# Swapping side chains on a minibinder against ribosomal protein uL23

The target is large ribosomal subunit protein uL23, from amniotes: MSQKKEDPSPTFRRPKTLLLRRQPKYPRKSAPRRNKLDHYAIIKFPLTTESAVKKIEDNITLVFIVDVKVNKHQIKQAVKKLYDIDVAKVNTLIRPDGEKKAYVRLAPDYDALDVANKIGII

The starting design is a 70-residue minibinder: SEERKMKKIRKIIRYLETVERIERKIREEEEFGRKYPEYAKYARQRIRHREDFIRAFMNRIEKLIREVLA

Predicted complex (target, then binder):
């Protein structure tokens, strides 16, 4: 008979962490507001070029400008967490202007225009 | 071929429907910015991005129309 793993004890290993309620100065009272603040720093904005539009339909691929310091794994996790979608693959390149472009390919069972509409980038 | 031409025509129609949907979202963002002036700059930014998308979709539509007529 297998034993269920016991839940770890409460994280009291960090006593006084609650006293450190430095209050991560986030604005809690704003409404209406965006509800997904943690990963917007990674994903800056979608590209709106004609070639980016073509990739949405032809390649099931969303194109974003992202923080130059992040890697593909961080981008994949940010997209999954922000938009609740399955990401098949992320490719990146750094543009001549120093910005990092991310090509986020979705699972093949998605309709990319519907996904773009659902997540609000169009 | 006729099959390729019809595929492009269906794509044109889908893109026009998408543009119409984006235009409705722009109207919603305009109303949001009027109702909540403290967030108006974020609404304007989203509107500008959506306007850029409309331009990109319309450019794709124009190219598809030329390909169908060629």
């Amino acid at each position: 008979m297998s034993q269920k793993k016991e839940d770890p004890s409460p994280t009291f290993r960090r006593p006084k962490t609650l006293l450190l309620r430095r209050q991560p100065k986030y604005p809690r009272k704003s409404a209406p507001r965006r509800n997904k603040l943690d990963h917007y720093a990674i994903i800056k904005f979608p590209l709106t070029t004609e070639s980016a539009v073509k990739k949405i339909e032809d390649n099931i691929t969303l194109v974003f400008i992202v923080d130059v310091k992040v890697n593909k794994h961080q981008i994949k996790q940010a997209v999954k967490k922000l938009y609740d979608i399955d990401v098949a693959k992320v490719n990146t390149l750094i543009r001549p202007d120093g910005e990092k472009k991310a090509y986020v390919r979705l699972a093949p069972d998605y309709d990319a225009l519907d996904v773009a509409n659902k997540i609000g980038i169009i | 071929s006729e099959e390729r031409k019809m595929k492009k025509i269906r794509k044109i129609i889908r893109y026009l429907e998408t543009v119409e949907r984006i235009e409705r979202k722009i109207r919603e963002e305009e109303e949001f910015g009027r109702k909540y002036p403290e967030y108006a700059k974020y609404a304007r930014q989203r509107i500008r991005h959506r306007e850029d998308f409309i331009r990109a979709f319309m450019n794709r539509i124009e190219k598809l129309i030329r390909e169908v007529l060629a």

The target site combines hydrophobic residues (P46, L47, V53, I56, L113, I121 and I122) with polar T48, T49 and N117. It is also rich in acids: E50, E57 and D58 share a helical stretch with K54, while D111 and D114 lie near L113. The binder faces this surface with two helices.

Every structure and outcome here is computed, and none has been measured. Each round makes one or two swaps in the baseline, the best design so far, and compares the variant with it.

## Round 1: F53W

Binder F53, on helix 2, rests against target P46, T48, V53 and I122. Predicted affinity for the F53W variant goes up, and it becomes the baseline.

The tryptophan contacts target L47, T48, V53, I56 and I122, and hydrogen bonds to the backbone of I121. Binder H49 gains a bond to that backbone too, although binder R14 loses its salt bridge with target E57. The larger ring probably fills the hydrophobic patch better, and it offers an NH donor that phenylalanine lacks.

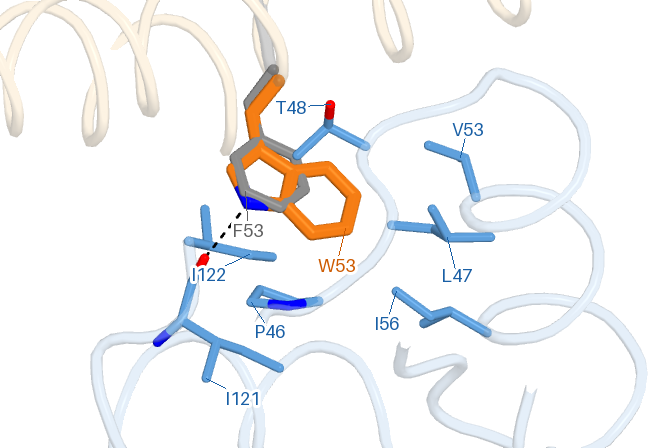
F53W, with the old side chain in gray, the new one in orange and target residues, including L47, I56, I121 and I122, in blue. The close-ups each come from a single predicted structure, whose polar contacts are dashed; only those that persist from model to model count as bonds in the text.

## Round 2: R50A and D52E

On helix 2, binder R50 hydrogen bonds to the backbone of target I122, and binder D52 touches target T48. Introducing R50A and D52E is predicted to lower binding sharply, so the baseline stays.

The variant cannot be placed reliably on the target. Alanine cannot make the arginine's hydrogen bond, and the longer glutamate may fit poorly, but either swap could be responsible.

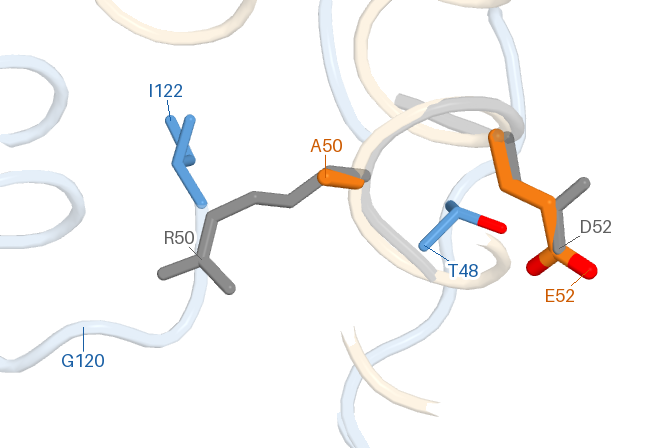
R50A and D52E, shown with target T48, G120 and I122.

## Round 3: Y15L and W53L

Binder Y15, on helix 1, contacts target V53, E57 and L113 and hydrogen bonds to E57, while binder W53 occupies the hydrophobic patch. With Y15L and W53L on the binder, predicted binding is far down against the baseline. The pair is discarded.

The binder shifts, and its L15 touches only target E57. Binder L53 keeps target T48 and I122 but loses L47, V53, I56 and the bond to I121. An underfilled patch is a plausible cause, though this round cannot separate the swaps.

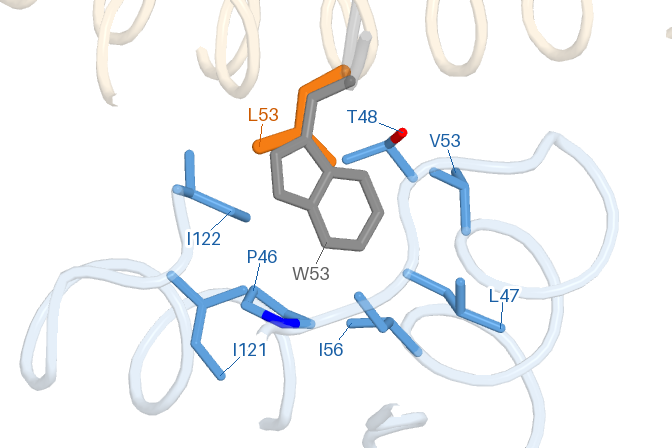
W53L, shown with target residues including L47, T48, V53 and I122.

## Round 4: K25N

Binder K25, on helix 1, hydrogen bonds to target N117 and the backbone of I122. Edited by K25N, the binder is expected to bind less strongly, so lysine stays.

Asparagine keeps the backbone bond but loses target N117. The binder also moves, and its R60 loses a salt bridge with target E50. The shorter side chain probably cannot span both of lysine's partners.

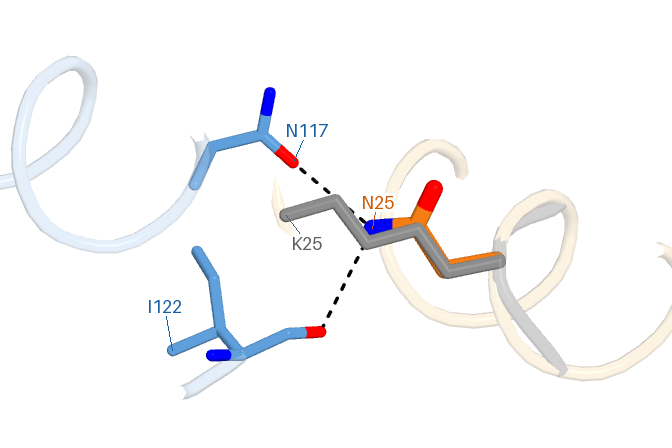
K25N, shown with target N117 and I122.

## Round 5: Y15L and I22L

Both swaps fall on helix 1, where binder Y15 lies against target V53, E57 and L113, and binder I22 against target I122. Predicted affinity for the Y15L and I22L variant goes up, and both swaps join the baseline.

Binder L15 only grazes the tyrosine's former partners, while L22 still meets target I122. The binder repositions, bringing its W53 against target P46 and its R60 into a salt bridge with target D58. The pair may let helix 2 settle more favorably, but this round credits neither swap alone.

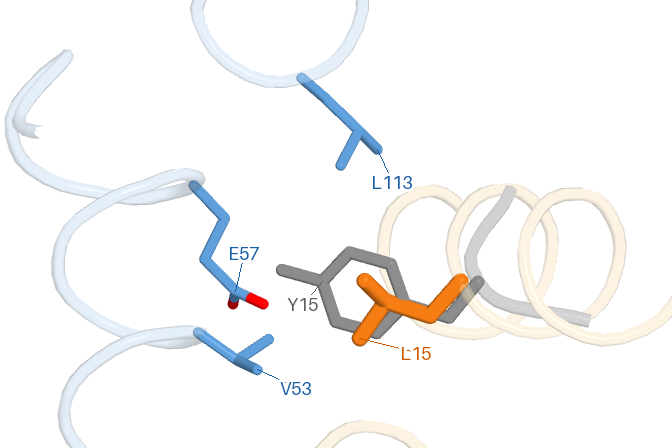
Y15L, shown with target V53, E57 and L113.

## Round 6: Y39E

Binder Y39, on helix 2, has no consistent contact with the target. Introducing Y39E is predicted to raise binding, and the swap is carried forward.

The glutamate finds no lasting partner either, so the contacts do not explain the gain. An indirect effect on the binder's own structure is possible.

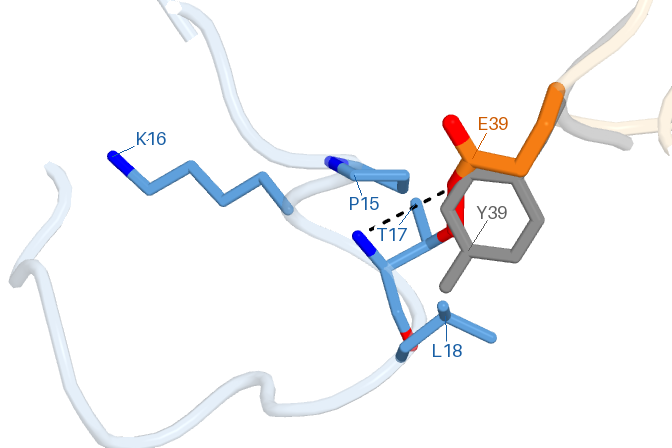
Y39E, shown with target P15, K16, T17 and L18.

## Round 7: L22E

Binder L22 makes a hydrophobic contact from helix 1 to target I122. With L22E on the binder, modelled binding falls far below the baseline, and leucine is retained.

No dependable bound arrangement emerges. Isoleucine and leucine both serve here, which suggests that the position needs a nonpolar side chain. A carboxylate pressed against target I122 would shed water with little in return.

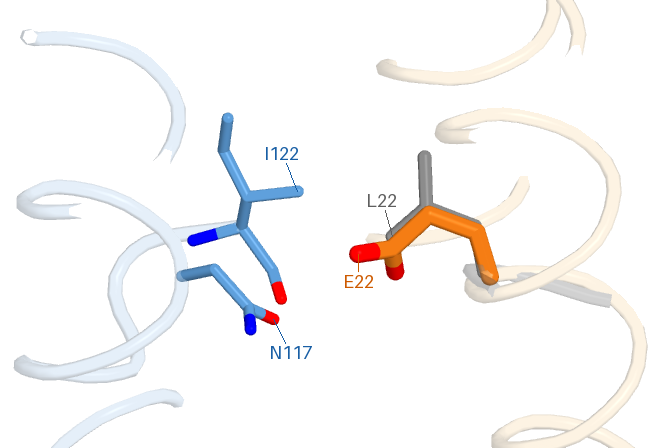
L22E, shown with target N117 and I122.

## Round 8: Y42I

Binder Y42, on helix 2, has no regular partner on the target. Edited by Y42I, the binder is expected to bind about as strongly, and the baseline is unchanged.

Isoleucine likewise makes no stable contact. The aromatic ring seems to matter little to the interface.

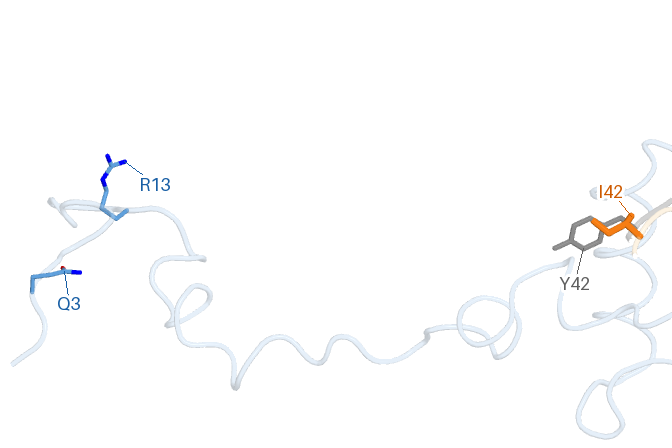
Y42I, shown with target Q3 and R13.

## Round 9: E39Q

Binder E39 has no persistent target contact, and E39Q removes its charge while keeping roughly its shape. Predicted affinity for the variant stays about the same, so E39 remains.

Glutamine also forms no lasting contact. Since the neutral amide does about as well, the earlier gain at this position probably does not depend on negative charge and may owe more to removing tyrosine.

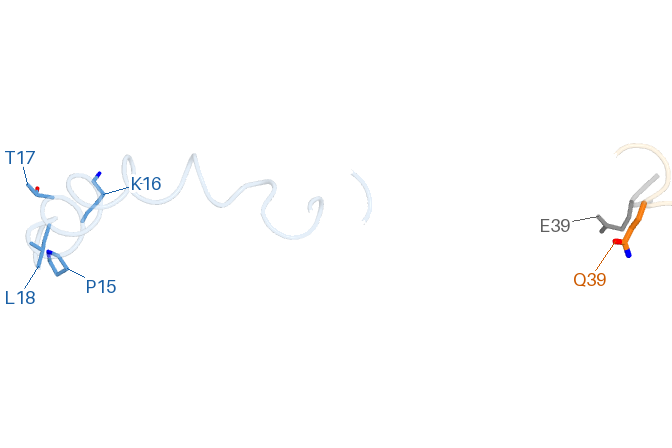
E39Q, shown with target P15, K16, T17 and L18.

## Round 10: R46L

Binder R46, on helix 2, lies near the like-charged target R34 in the starting design but has no consistent contact in the baseline. Introducing R46L is predicted to lower binding, and the swap is dropped.

Leucine gains no firm contact, and the binder shifts on the target. The contacts leave this loss unexplained.

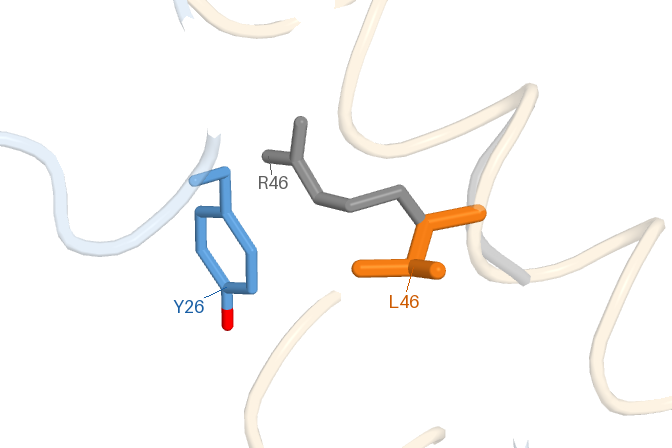
R46L, shown with target Y26.

## Round 11: K63R

Binder K63, late in helix 2, lies against target E50 and forms a salt bridge with it. With K63R on the binder, computed binding is roughly flat against the baseline, which keeps its lysine.

Arginine makes the same contacts, while binder R60 loses its own bridge to target E50. Either positive side chain appears able to serve this acid.

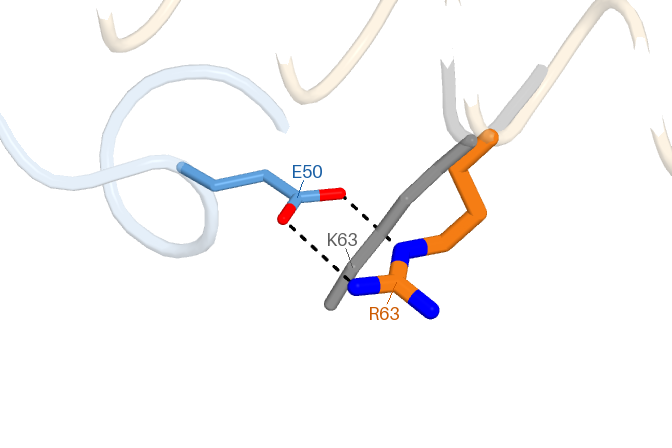
K63R, shown with target E50.

## Round 12: W53M

Binder W53 touches target L47, T48, V53, I56 and I122 and bonds to the backbone of I121. Edited by W53M, the binder is expected to bind much less strongly. Tryptophan stays.

Methionine reaches only target L47 and T48, and binder H49 also loses its bond to target I121. New contacts elsewhere, such as binder T18 against target I122, do not compensate. Like leucine, methionine probably lacks the broad surface and hydrogen bond donor that suit this patch.

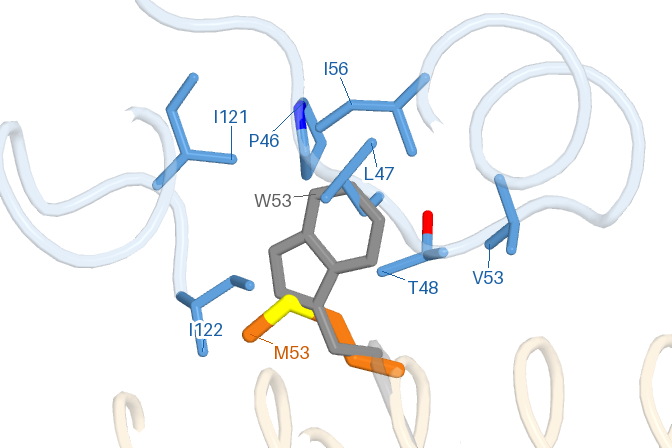
W53M, shown with target residues including L47, T48, I56 and I121.

## Round 13: N59F and R60P

On helix 2, binder N59 touches target E50. Binder R60 lies along target E50, V53, K54 and E57, forming salt bridges with E50, E57 and D58. Predicted affinity for the N59F and R60P variant goes down steeply, and neither swap is kept.

The variant's position on the target is uncertain. Proline removes the positive charge and tends to disrupt helices, making it a likely culprit, but the bulky phenylalanine may contribute.

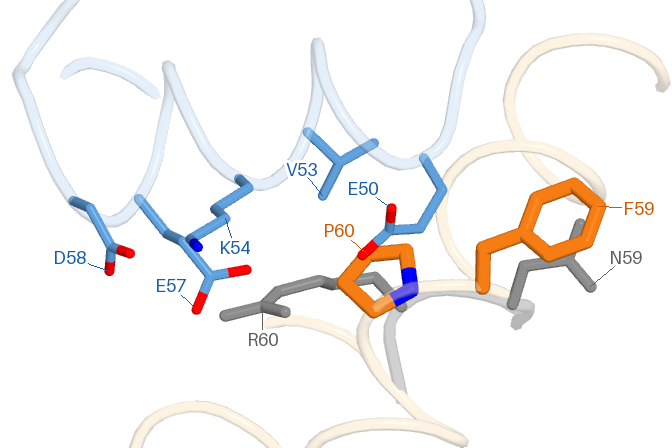
N59F and R60P, shown with target E50, V53, K54, E57 and D58.

## Round 14: R60W

Binder R60 pairs with target E50, E57 and D58, but also sits close to the positive target K54. Introducing R60W is predicted to lower binding greatly, so the baseline holds.

No well-defined complex results. Tryptophan offers ample surface but no charge, which suggests that bulk cannot replace the salt bridges, even with the repulsion from target K54 removed.

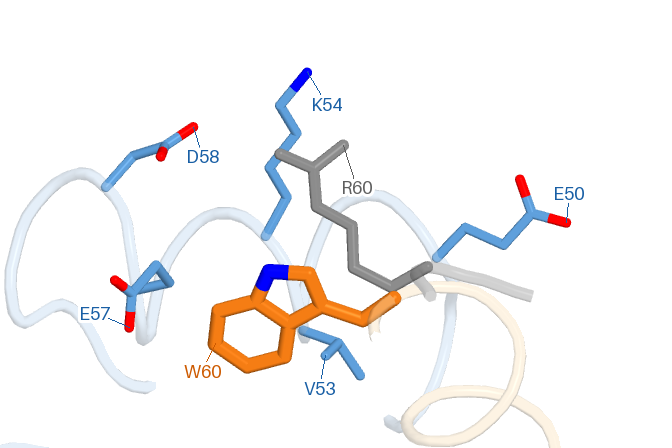
R60W, shown with target E50, V53, K54, E57 and D58.

## Round 15: L15Y

Binder L15 only brushes target V53, E57 and L113, and L15Y restores the starting residue. With this swap on the binder, predicted binding is down against the baseline, so leucine remains.

Tyrosine contacts those residues more fully, but binder R60 no longer rests against target E57. This single swap shows that leucine is favored over tyrosine in the present design, perhaps because the ring competes with the arginine for space. More contact at one position need not improve the whole interface.

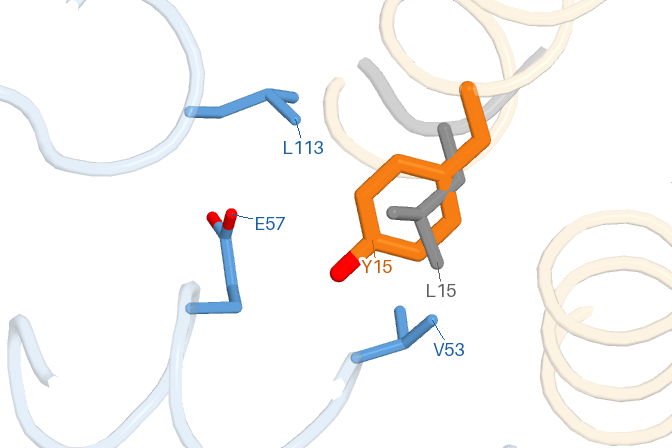
L15Y, shown with target V53, E57 and L113.

## Round 16: R60L

Alongside its salt bridges, binder R60 touches the hydrophobic target V53. Edited by R60L, the binder is expected to bind far less strongly, and arginine stays.

The variant has no reliable placement. Leucine is comfortable in helices, so helix disruption is an unlikely reason. Proline, tryptophan and leucine all lack a long, positive side chain, which this acidic stretch appears to need.

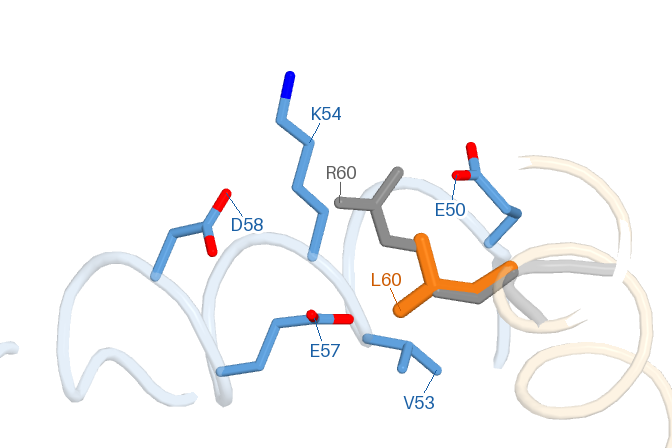
R60L, shown with target E50, V53, K54, E57 and D58.

## Round 17: K25S

In the current baseline, binder K25 hydrogen bonds to target N117. Predicted affinity for the K25S variant drops a long way, and the swap is set aside.

The complex is too uncertain to reveal new contacts. Serine, like asparagine, is shorter than lysine and uncharged, so reach, charge or both probably matter here.

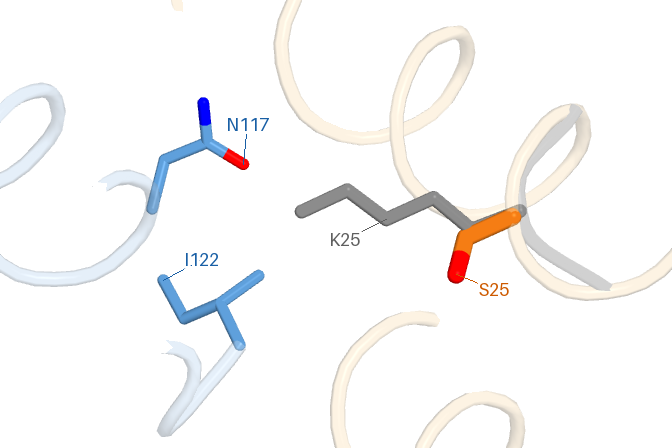
K25S, shown with target N117 and I122.

## Round 18: L15K

Binder L15 makes only glancing contact with target V53, E57 and L113. Introducing L15K is predicted to lower binding, and the baseline keeps leucine.

Lysine forms a salt bridge with target E57, but the binder moves, and its R60 loses both the bridge to target E50 and its close fit against E57. As with tyrosine, a new contact here seems to come at the arginine's expense.

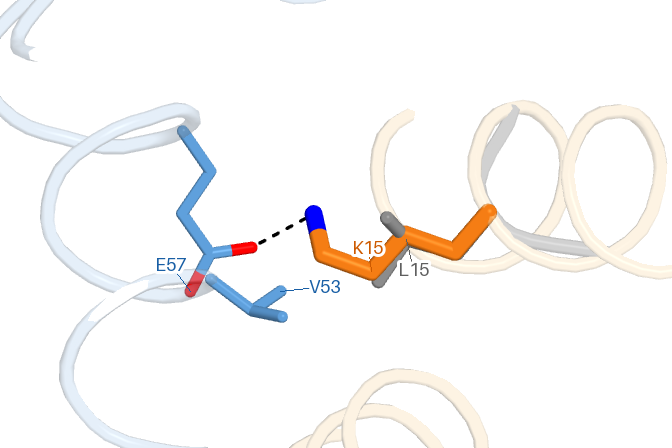
L15K, shown with target V53 and E57.

## The final design: Y15L, I22L, Y39E and F53W

The best design is the baseline reached in round 6: SEERKMKKIRKIIRLLETVERLERKIREEEEFGRKYPEEAKYARQRIRHREDWIRAFMNRIEKLIREVLA

It is predicted to bind far better than the starting design, and its interface is modelled with confidence.

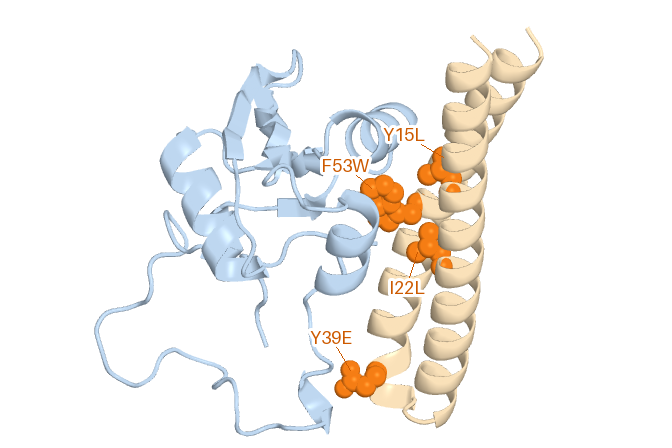
The whole final complex, with the target in pale blue, the binder in pale orange and the side chains that differ from the start as orange spheres.

## What this target wants from a binder

The predictions favor two anchors on binder helix 2. Position 53 does best with tryptophan, which covers the target's hydrophobic patch and bonds to the backbone of I121. Position 60 does best with arginine, which reaches target E50, E57 and D58. Nearby, binder position 63 accepts lysine or arginine opposite target E50.

On helix 1, they favor a nonpolar side chain at 22 against target I122, lysine at 25 to reach target N117, and leucine at 15, which seems to leave room for binder R60. Binder K11 bridges to target D58, and binder R14 to target D111 and D114, although neither is tested by a swap. Among binder positions without stable contacts, glutamate or glutamine is preferred to tyrosine at 39 and arginine to leucine at 46, while 42 tolerates tyrosine or isoleucine.

On the binder, the predictions argue against smaller, nonaromatic side chains at 53, uncharged ones at 60, an acid at 22, short neutral ones at 25, tyrosine or lysine at 15, and the combination of R50A with D52E.